Side chain choices for a minibinder against a putative pre-16S rRNA nuclease

The surface covered by this binder had two parts: a stretch of strands and loops mixing aromatic and charged residues, and a largely hydrophobic helical face beside it. The target was a putative pre-16S rRNA nuclease from Coprothermobacter, and the binder was a three-helix protein of 68 residues. All structures and outcomes here came from computed predictions, and no affinity was measured.

Target sequence: MIVAVDFGLKRIGMARSDDSETWAFPHKTLEGNDLETKLIIELKKIGPRVVVLGLPRNMDGTEGEMAVAVRALGQRLEDVGFTVDFWDERLTSRLVSRQDPRSLKKAIKDKGKVDLMSAVLILQEYINARRRTNEPQ

Starting binder: QSLDVYFEKLINSANIEELEESIDVHEEFIKELEKGGGSDESQELIRFFKEHYDIAEELAEYKKKKEQ

The predicted pose of the binder on its target:
């Protein structure tokens, strides 16, 4: 099972795969205080083989403060015993917005649902990319 | 034909309650996207989530018939 995480300071969106790692399902949006602690508790309940963290980048390809936070979270998850992989959100953003990836989040009022469904996108694109690599030639 | 292959792989991956929760979340999100207008990016996103909705609905229907 793979879990994808759309990390934010106010909310965390989570998606999980099926056991065959073929299809992405919405799992949960975490809100409130102590988000990292809540994330670790939830990940321990799920027991994923891999945790995929969405890695935000600016449109010019540079990494800002949020990317630093995501990489630090990744290290803390590895320290606890999870296997972590990163997914460049620009690859996911090709489907959502090719001009401004943040414009979708501005248009939708339910921010928790945006974070949840962003995690689904990240997970399914990650799964699809790995299947293309592993397909017989 | 390819959905039958997905069903065999996915049939035990989620219970009916989990599938119905997924259906509800996708339906609500699709409705929100449809309110946002008709941009090409919005339509691609709507198609993506409709596919996920359809698969979850078909799996739930299959499991309900199987358990009756």
């Amino acid at each position: 099972m793979i879990v994808a995480v759309d990390f934010g300071l106010k909310r965390i969106g989570m998606a999980r795969s099926d056991d065959s790692e073929t299809w992405a399902f919405p799992h949960k949006t975490l809100e409130g205080n102590d988000l990292e602690t809540k994330l670790i508790i939830e990940l321990k309940k799920i027991g994923p083989r891999v945790v995929v963290l969405g890695l935000p980048r600016n449109m010019d390809g540079t990494e800002g403060e949020m990317a630093v936070a995501v990489r630090a979270l990744g290290q803390r998850l590895e320290d606890v015993g999870f296997t972590v992989d990163f997914w460049d959100e620009r690859l996911t953003s090709r489907l959502v917005s090719r001009q401004d990836p943040r414009s979708l989040k501005k248009a939708i009022k339910d921010k928790g649902k945006v974070d949840l469904m962003s995690a689904v996108l990240i997970l399914q694109e990650y799964i699809n990319a790995r299947r293309r690599t592993n397909e017989p030639q | 034909q390819s959905l039958d292959v997905y069903f065999e792989k996915l049939i035990n991956s989620a219970n009916i309650e989990e599938l119905e929760e997924s259906i509800d979340v996708h339906e609500e999100f699709i409705k929100e996207l449809e309110k946002g207008g008709g941009s090409d990016e919005s339509q691609e996103l709507i198609r993506f989530f409709k596919e996920h909705y359809d698969i979850a609905e078909e799996l739930a229907e299959y499991k309900k018939k199987k358990e009756q």

In the starting model, the binder's first helix lay against target D18, T22 and W23. Its second helix reached from target R16 across F25 and P26 to the helical face, where binder F29 sat among target I108, K113, V114 and M117. The third helix covered target W23, M117, L121 and Q124. Each mutant was made from, and compared with, the best design up to that point, which I call the reference.

With A14V and E21F, predicted binding improved. Binder A14, in the loop after helix 1, had only grazed target R16, whereas valine rested against target D18 and F25. In helix 2, E21 had no steady partner, and phenylalanine there reached target P26 and L116. Both substitutions plausibly covered hydrophobic surface that had gone unused, though their contributions could not be separated. This mutant became the reference.

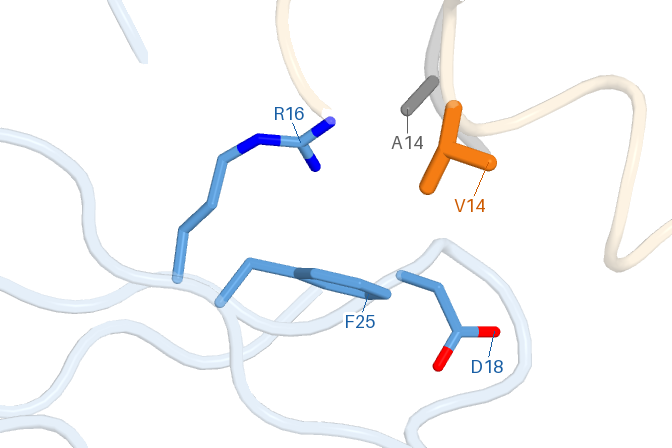
Binder A14V near target R16, D18 and F25, with the old side chain in gray, the new one in orange and target residues in blue. The close-ups each come from a single predicted structure, whose polar contacts are dashed; the text follows the consensus of the predictions, so the two can differ.

The binder bearing E32A performed about like the reference in the prediction. The helix 2 glutamate had brushed target I108, and alanine settled against target A107 and I108, while binder L45 and F49 picked up target L121. The added contacts brought no clear benefit, so the substitution was not kept.

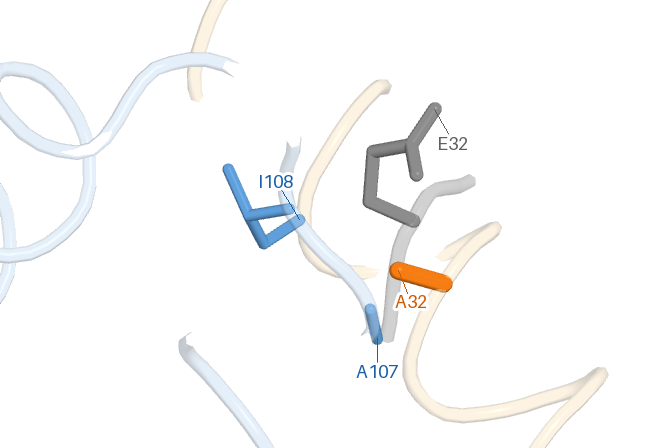
Binder E32A beside target A107 and I108.

What F49P did to predicted binding was weaken it greatly. Binder F49, in helix 3, had lain against target M117 and V120, but proline only skimmed target L95 and M117, and binder V25 also lost M117. Proline lacks the backbone NH needed for helical hydrogen bonding, so the cost probably combined a missing aromatic ring with a strained helix.

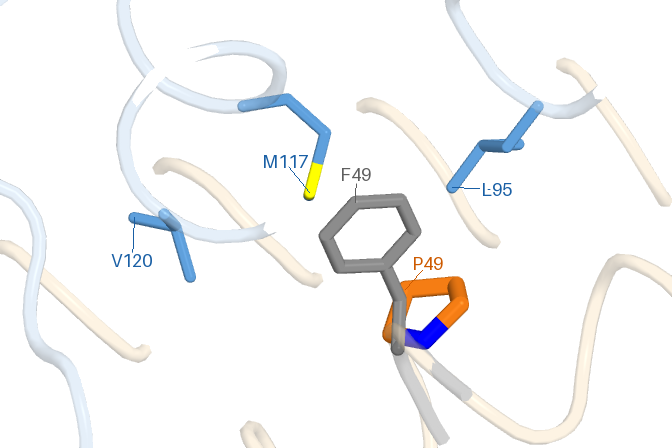
Binder F49P with target L95, M117 and V120.

With E67L, modelled binding improved. This position lay at the far end of binder helix 3, and neither glutamate nor leucine made a lasting contact with the target. Leucine suits helices and removes a negative charge here, but the contacts did not explain the gain. E67L was carried forward alongside A14V and E21F.

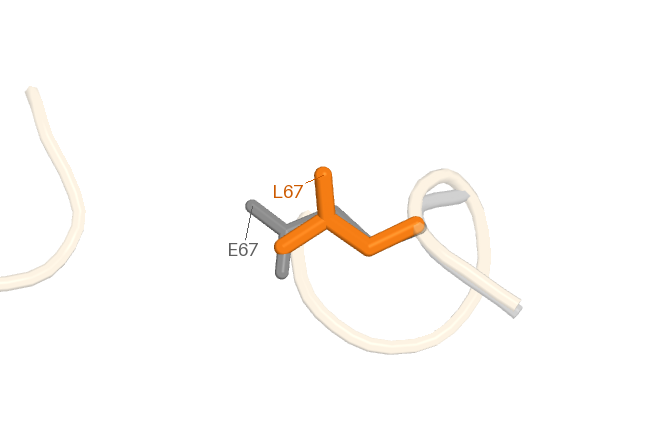
Binder E67L, with the old binder laid onto the new pose and no target residue near enough to draw.

The mutant bearing F29R and F48W was predicted to fall far short of the reference, and it could not be placed reliably on the target. Binder F29 had nestled among target L95, I108, K113, V114 and M117, while F48 in helix 3 had covered target L121 and Q124. Arginine would bring positive charge into a greasy site next to a lysine, and tryptophan might crowd its neighbours. Either could have been responsible.

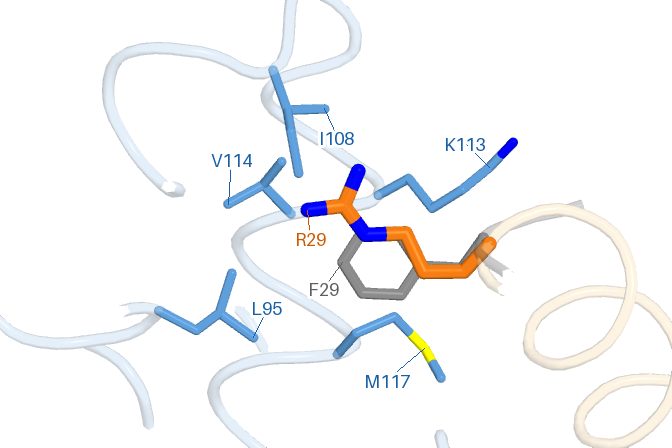
Binder F29R laid onto the earlier pose, among target L95, I108, K113, V114 and M117.

The effect of E41L and I55D was to weaken predicted binding sharply, leaving no trustworthy model of the complex. Both positions were in binder helix 3, where E41 had touched target R94 and I55 had leaned on target W23. Leucine gave up a negative charge near an arginine, and aspartate offered a short, charged group to an aromatic ring. Both looked like chemical mismatches, but neither was tested alone.

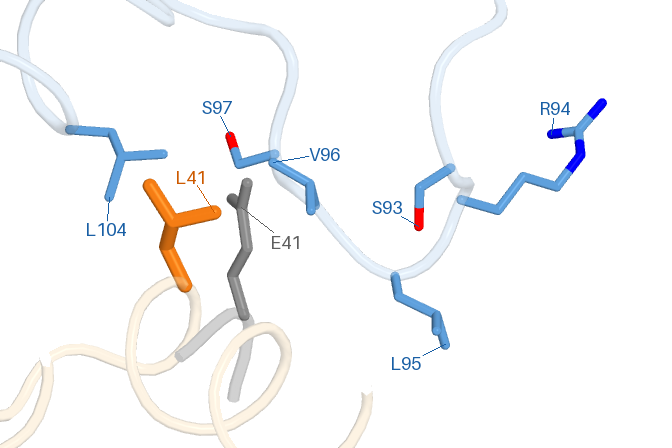
Binder E41L near target R94, L95, V96, S97 and L104.

With S13R, predicted binding became much weaker. This serine in the binder's loop had touched target D18 and D19 and hydrogen bonded to the backbone of D19. Arginine kept a backbone hydrogen bond to target R16, but lost the D18 contact and the bond to D19, and set its positive charge close to that of R16. Repulsion and poor fit were the likely causes. Binder K9 also lost its contact with target S20.

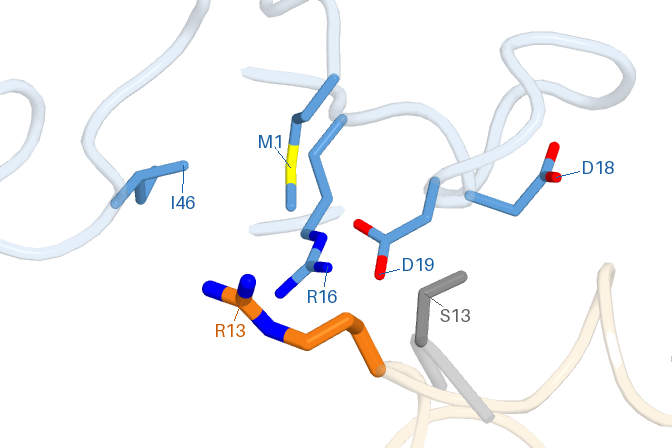
Binder S13R with target R16, D18 and D19.

The binder bearing I16L and H52W underperformed the reference by a wide computed margin, and its position on the target was uncertain. Binder I16 in helix 2 had made no stable target contact, whereas H52 in helix 3 had sat against target W23 and Q124, hydrogen bonding to the latter. A bulkier tryptophan may have spoiled that arrangement, although an effect of I16L on the binder's own fold could not be excluded.

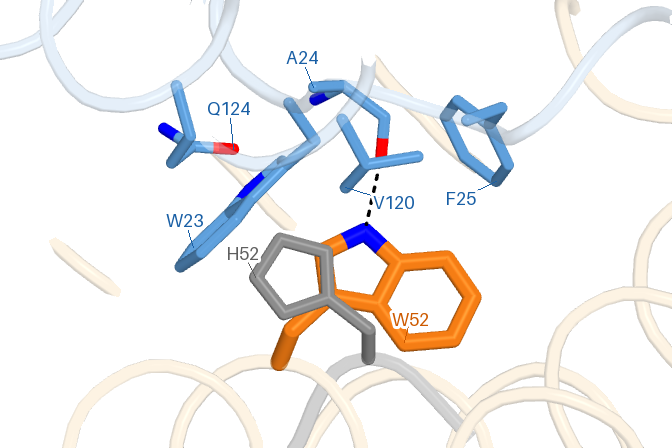
Binder H52W near target W23, F25, V120 and Q124.

What F29Y and L45E did to modelled binding was weaken it severely. The binder shifted, and its Y29 met target L91 and L121 instead of the site that phenylalanine had filled. Binder L45 in helix 3 had contacted target L95, L104 and L121, but glutamate only brushed target N128 and R132. Burying a hydroxyl or a carboxylate without a partner is costly, which may explain why both side chains left their hydrophobic surroundings.

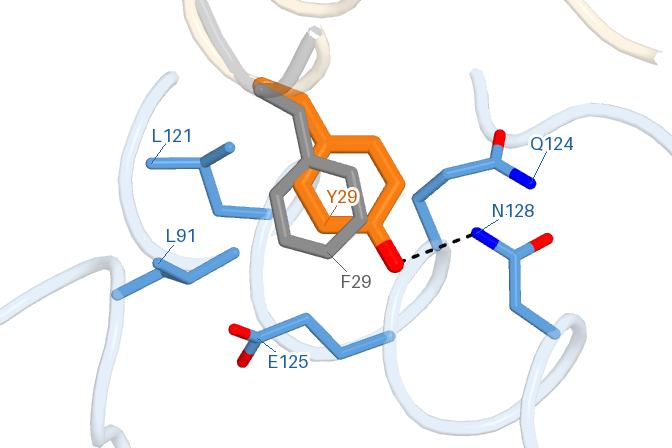
Binder F29Y near target L91, L121 and N128, with the old binder laid onto the new pose.

With E18D and F21L, both in helix 2, predicted binding dropped steeply. The shorter acid at binder position 18 traded a salt bridge with target R16 for a hydrogen bond to target H27, and binder S13 lost its backbone bond to R16 too. Leucine at 21 still reached target P26 and L116, though with a smaller side chain. A new salt bridge from binder D24 to target K113 evidently did not compensate.

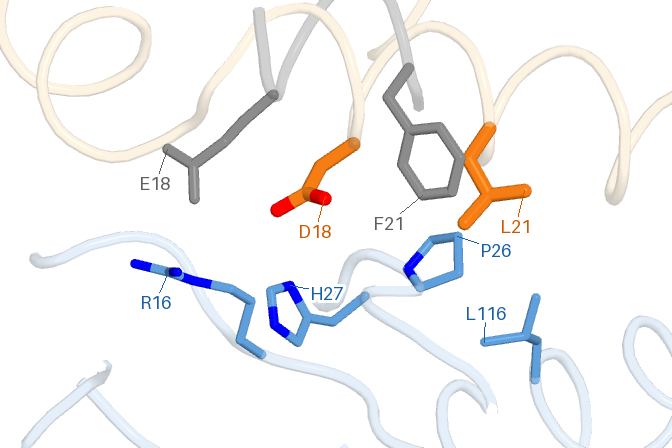
Binder F21L and E18D with target R16, P26, H27 and L116.

The mutant carrying K9T and V14Q did far worse than the reference in the prediction and gave no dependable binding arrangement. Binder K9 in helix 1 had lain along target D19 and S20, and V14 in the loop against target F25. Threonine has less reach than lysine and favors helices less, while glutamine would replace a compact hydrophobic contact with a flexible polar one. Either or both may have mattered.

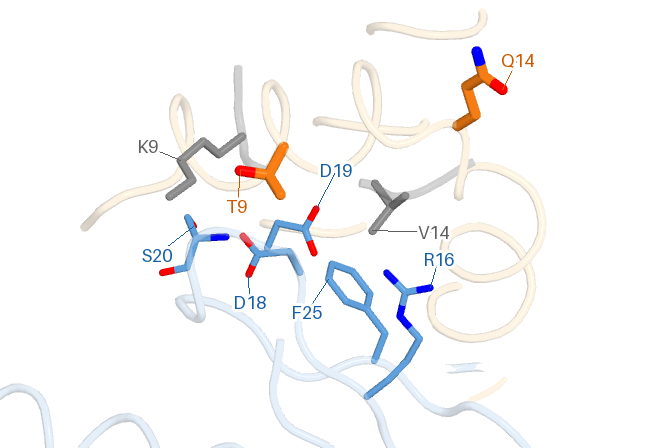
Binder K9T and V14Q laid onto the earlier pose, near target D18, D19, S20 and F25.

What S13T did to predicted binding was weaken it. Threonine preserved the loop's hydrogen bonds to target R16 and the D19 backbone, but lost the contact with target D18. Binder Y6 gained a hydrogen bond to target W23, without making up the difference. Since even an added methyl group carried a cost, and arginine a larger one, this position seemed to have little spare room.

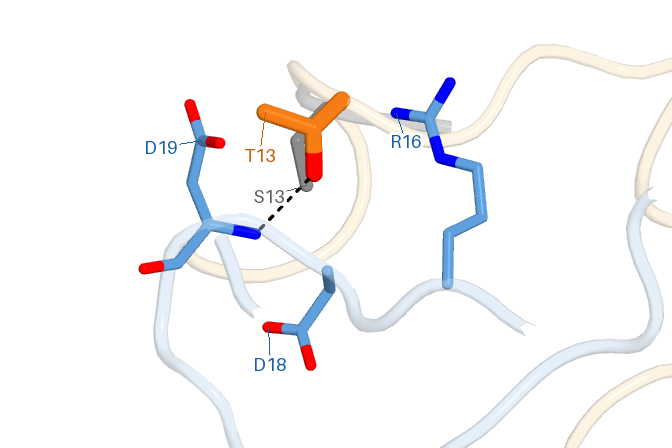
Binder S13T beside target R16, D18 and D19.

With F21I and F48M, computed binding weakened greatly. Isoleucine at binder position 21 kept target P26 but no longer reached L116, and methionine at 48 lost target Q124 and scarcely met L121. Binder V25 also came away from target L116, and binder H26 from target P26. Flat aromatic rings probably covered these patches better than the aliphatic replacements, though the loss could not be assigned to one site.

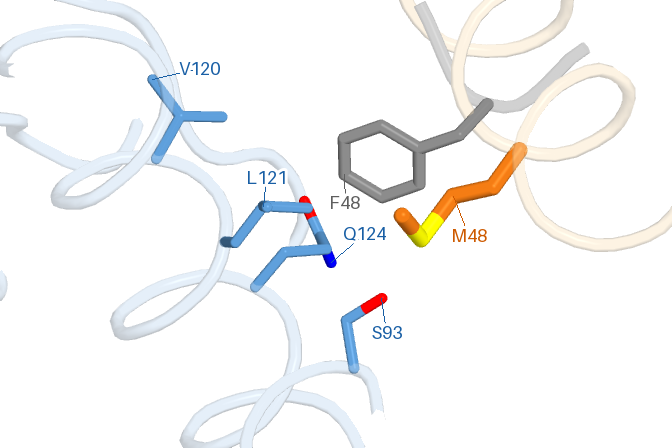
Binder F48M with target S93, V120, L121 and Q124.

The binder bearing K9I and F21W was predicted to perform far below the reference, with no convincing placement on the target. Isoleucine removed the long, charged binder side chain that had lain by target D19 and S20. Tryptophan kept position 21 aromatic, but might have been too large for the spot that phenylalanine occupied against target P26 and L116. The pairing left both explanations open.

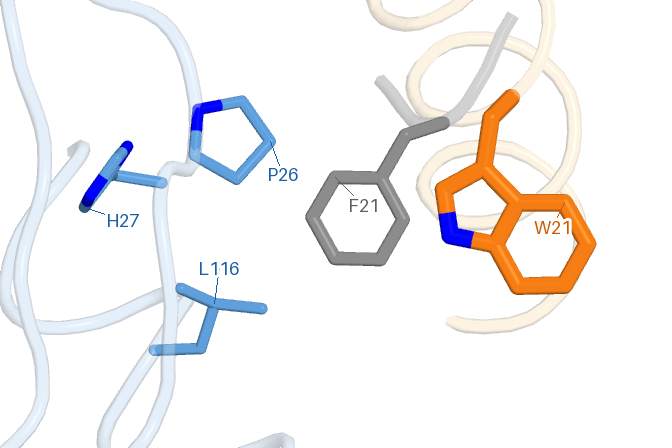
Binder F21W laid onto the earlier pose, beside target P26, H27 and L116.

The effect of S13Y and F29W on predicted binding was a large loss, and the complex was too uncertain for new contacts to be read. Tyrosine put a ring where binder S13 had fitted closely against target D18 and D19, and tryptophan enlarged the side chain seated among target I108, V114 and M117. Crowding was plausible at both sites, and at position 13 it agreed with the single substitutions.

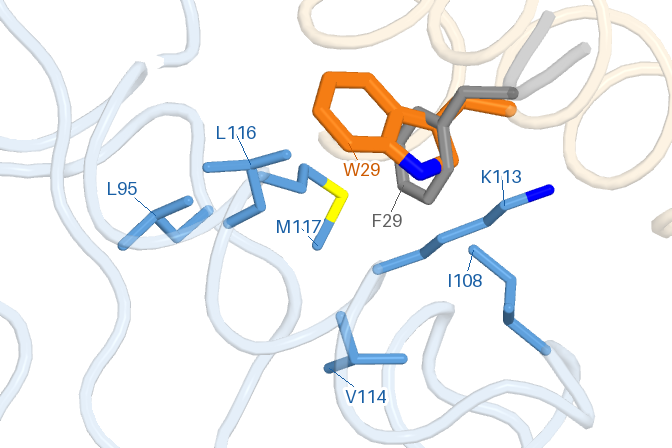
Binder F29W among target L95, I108, K113, V114 and M117.

With E18V and L33E, modelled binding fell sharply, and no reliable pose emerged. These positions lay toward opposite ends of binder helix 2. Valine could not form the salt bridge that E18 had made with target R16, and glutamate put a charge where L33 had met target L104. The mutant thus reversed the chemical character of both contacts, which probably accounted for the result.

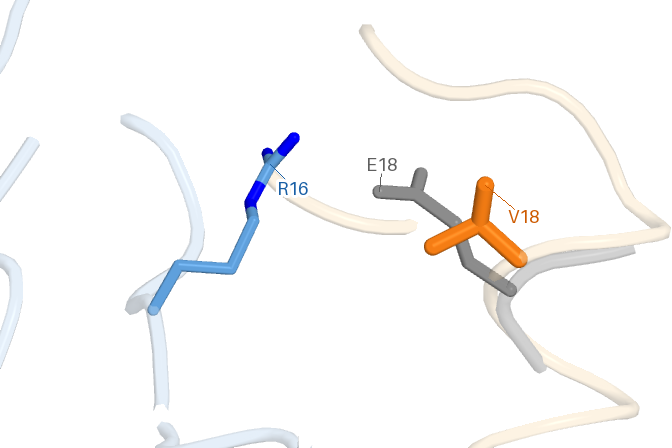
Binder E18V laid onto the earlier pose, next to target R16.

The mutant bearing E28F and F29Y trailed far behind the reference in predicted binding. It adopted a different pose, without the salt bridge from binder E28 to target K113. The new F28 lay against target Q99, L104 and M117, while binder Y29 contacted target L95, L121 and E125 and hydrogen bonded to E125. These contacts looked reasonable individually, but apparently did not replace the original fit of helix 2.

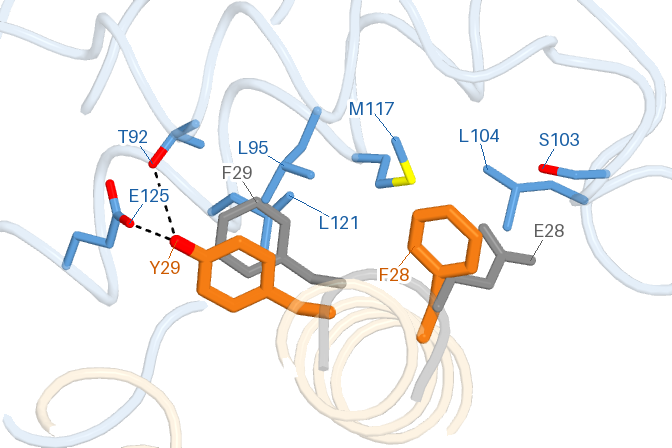
Binder F29Y and E28F near target L95, L104, M117, L121 and E125, with the old binder laid onto the new pose.

What L10V and S42N did to predicted binding was strengthen it. In helix 1, binder L10 had touched target D18, W23 and F25, and valine kept only D18. Binder Y6, however, gained contacts with target D18 and W23, including a hydrogen bond to D18, while binder L59 lost target F25. Position 42 in helix 3 just grazed target L104 both before and after. The smaller valine may have let helix 1 settle differently, but neither substitution was isolated. Both were kept.

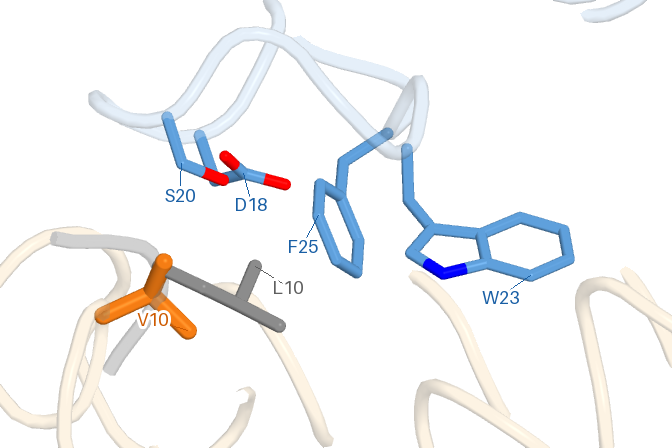
Binder L10V with target D18, S20, W23 and F25.

That mutant was the best design overall, combining L10V, A14V, E21F, S42N and E67L. It was predicted to bind far better than the starting binder, and its interface was modelled with confidence.

Final binder: QSLDVYFEKVINSVNIEELEFSIDVHEEFIKELEKGGGSDENQELIRFFKEHYDIAEELAEYKKKKLQ

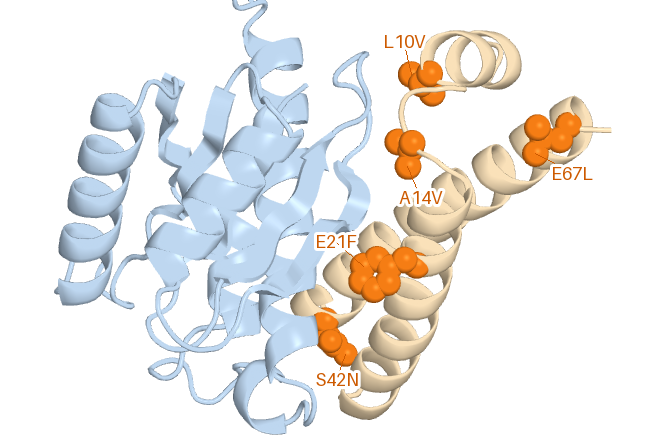
The whole final complex, with the target in pale blue, the binder in pale orange and side chains that differ from the start as orange spheres.

Taken together, the predictions favored broad hydrophobic coverage built around phenylalanines: binder F21 on target P26 and L116, F29 in the site lined by target I108, V114 and M117, F48 on target L121 and Q124, and F49 on target M117, V120 and L121. Aliphatic side chains at binder positions 14, 25, 33, 45 and 55 extended that coverage. Around it, the favored polar features were a small serine at 13 against the target's D18 and D19 loop, glutamates at 18 and 28 reaching target R16 and K113, and hydrogen bonds from binder Y6 to target D18 and binder H52 to target Q124.

The clearest things to avoid, according to the predictions, were proline at binder position 49 and larger residues at 13, especially a positive one beside target R16. Paired substitutions also argued, less directly, against putting charges at 29, 33, 45 or 55, replacing those two glutamates, enlarging H52, or exchanging the interface phenylalanines for bulkier, more polar or aliphatic side chains.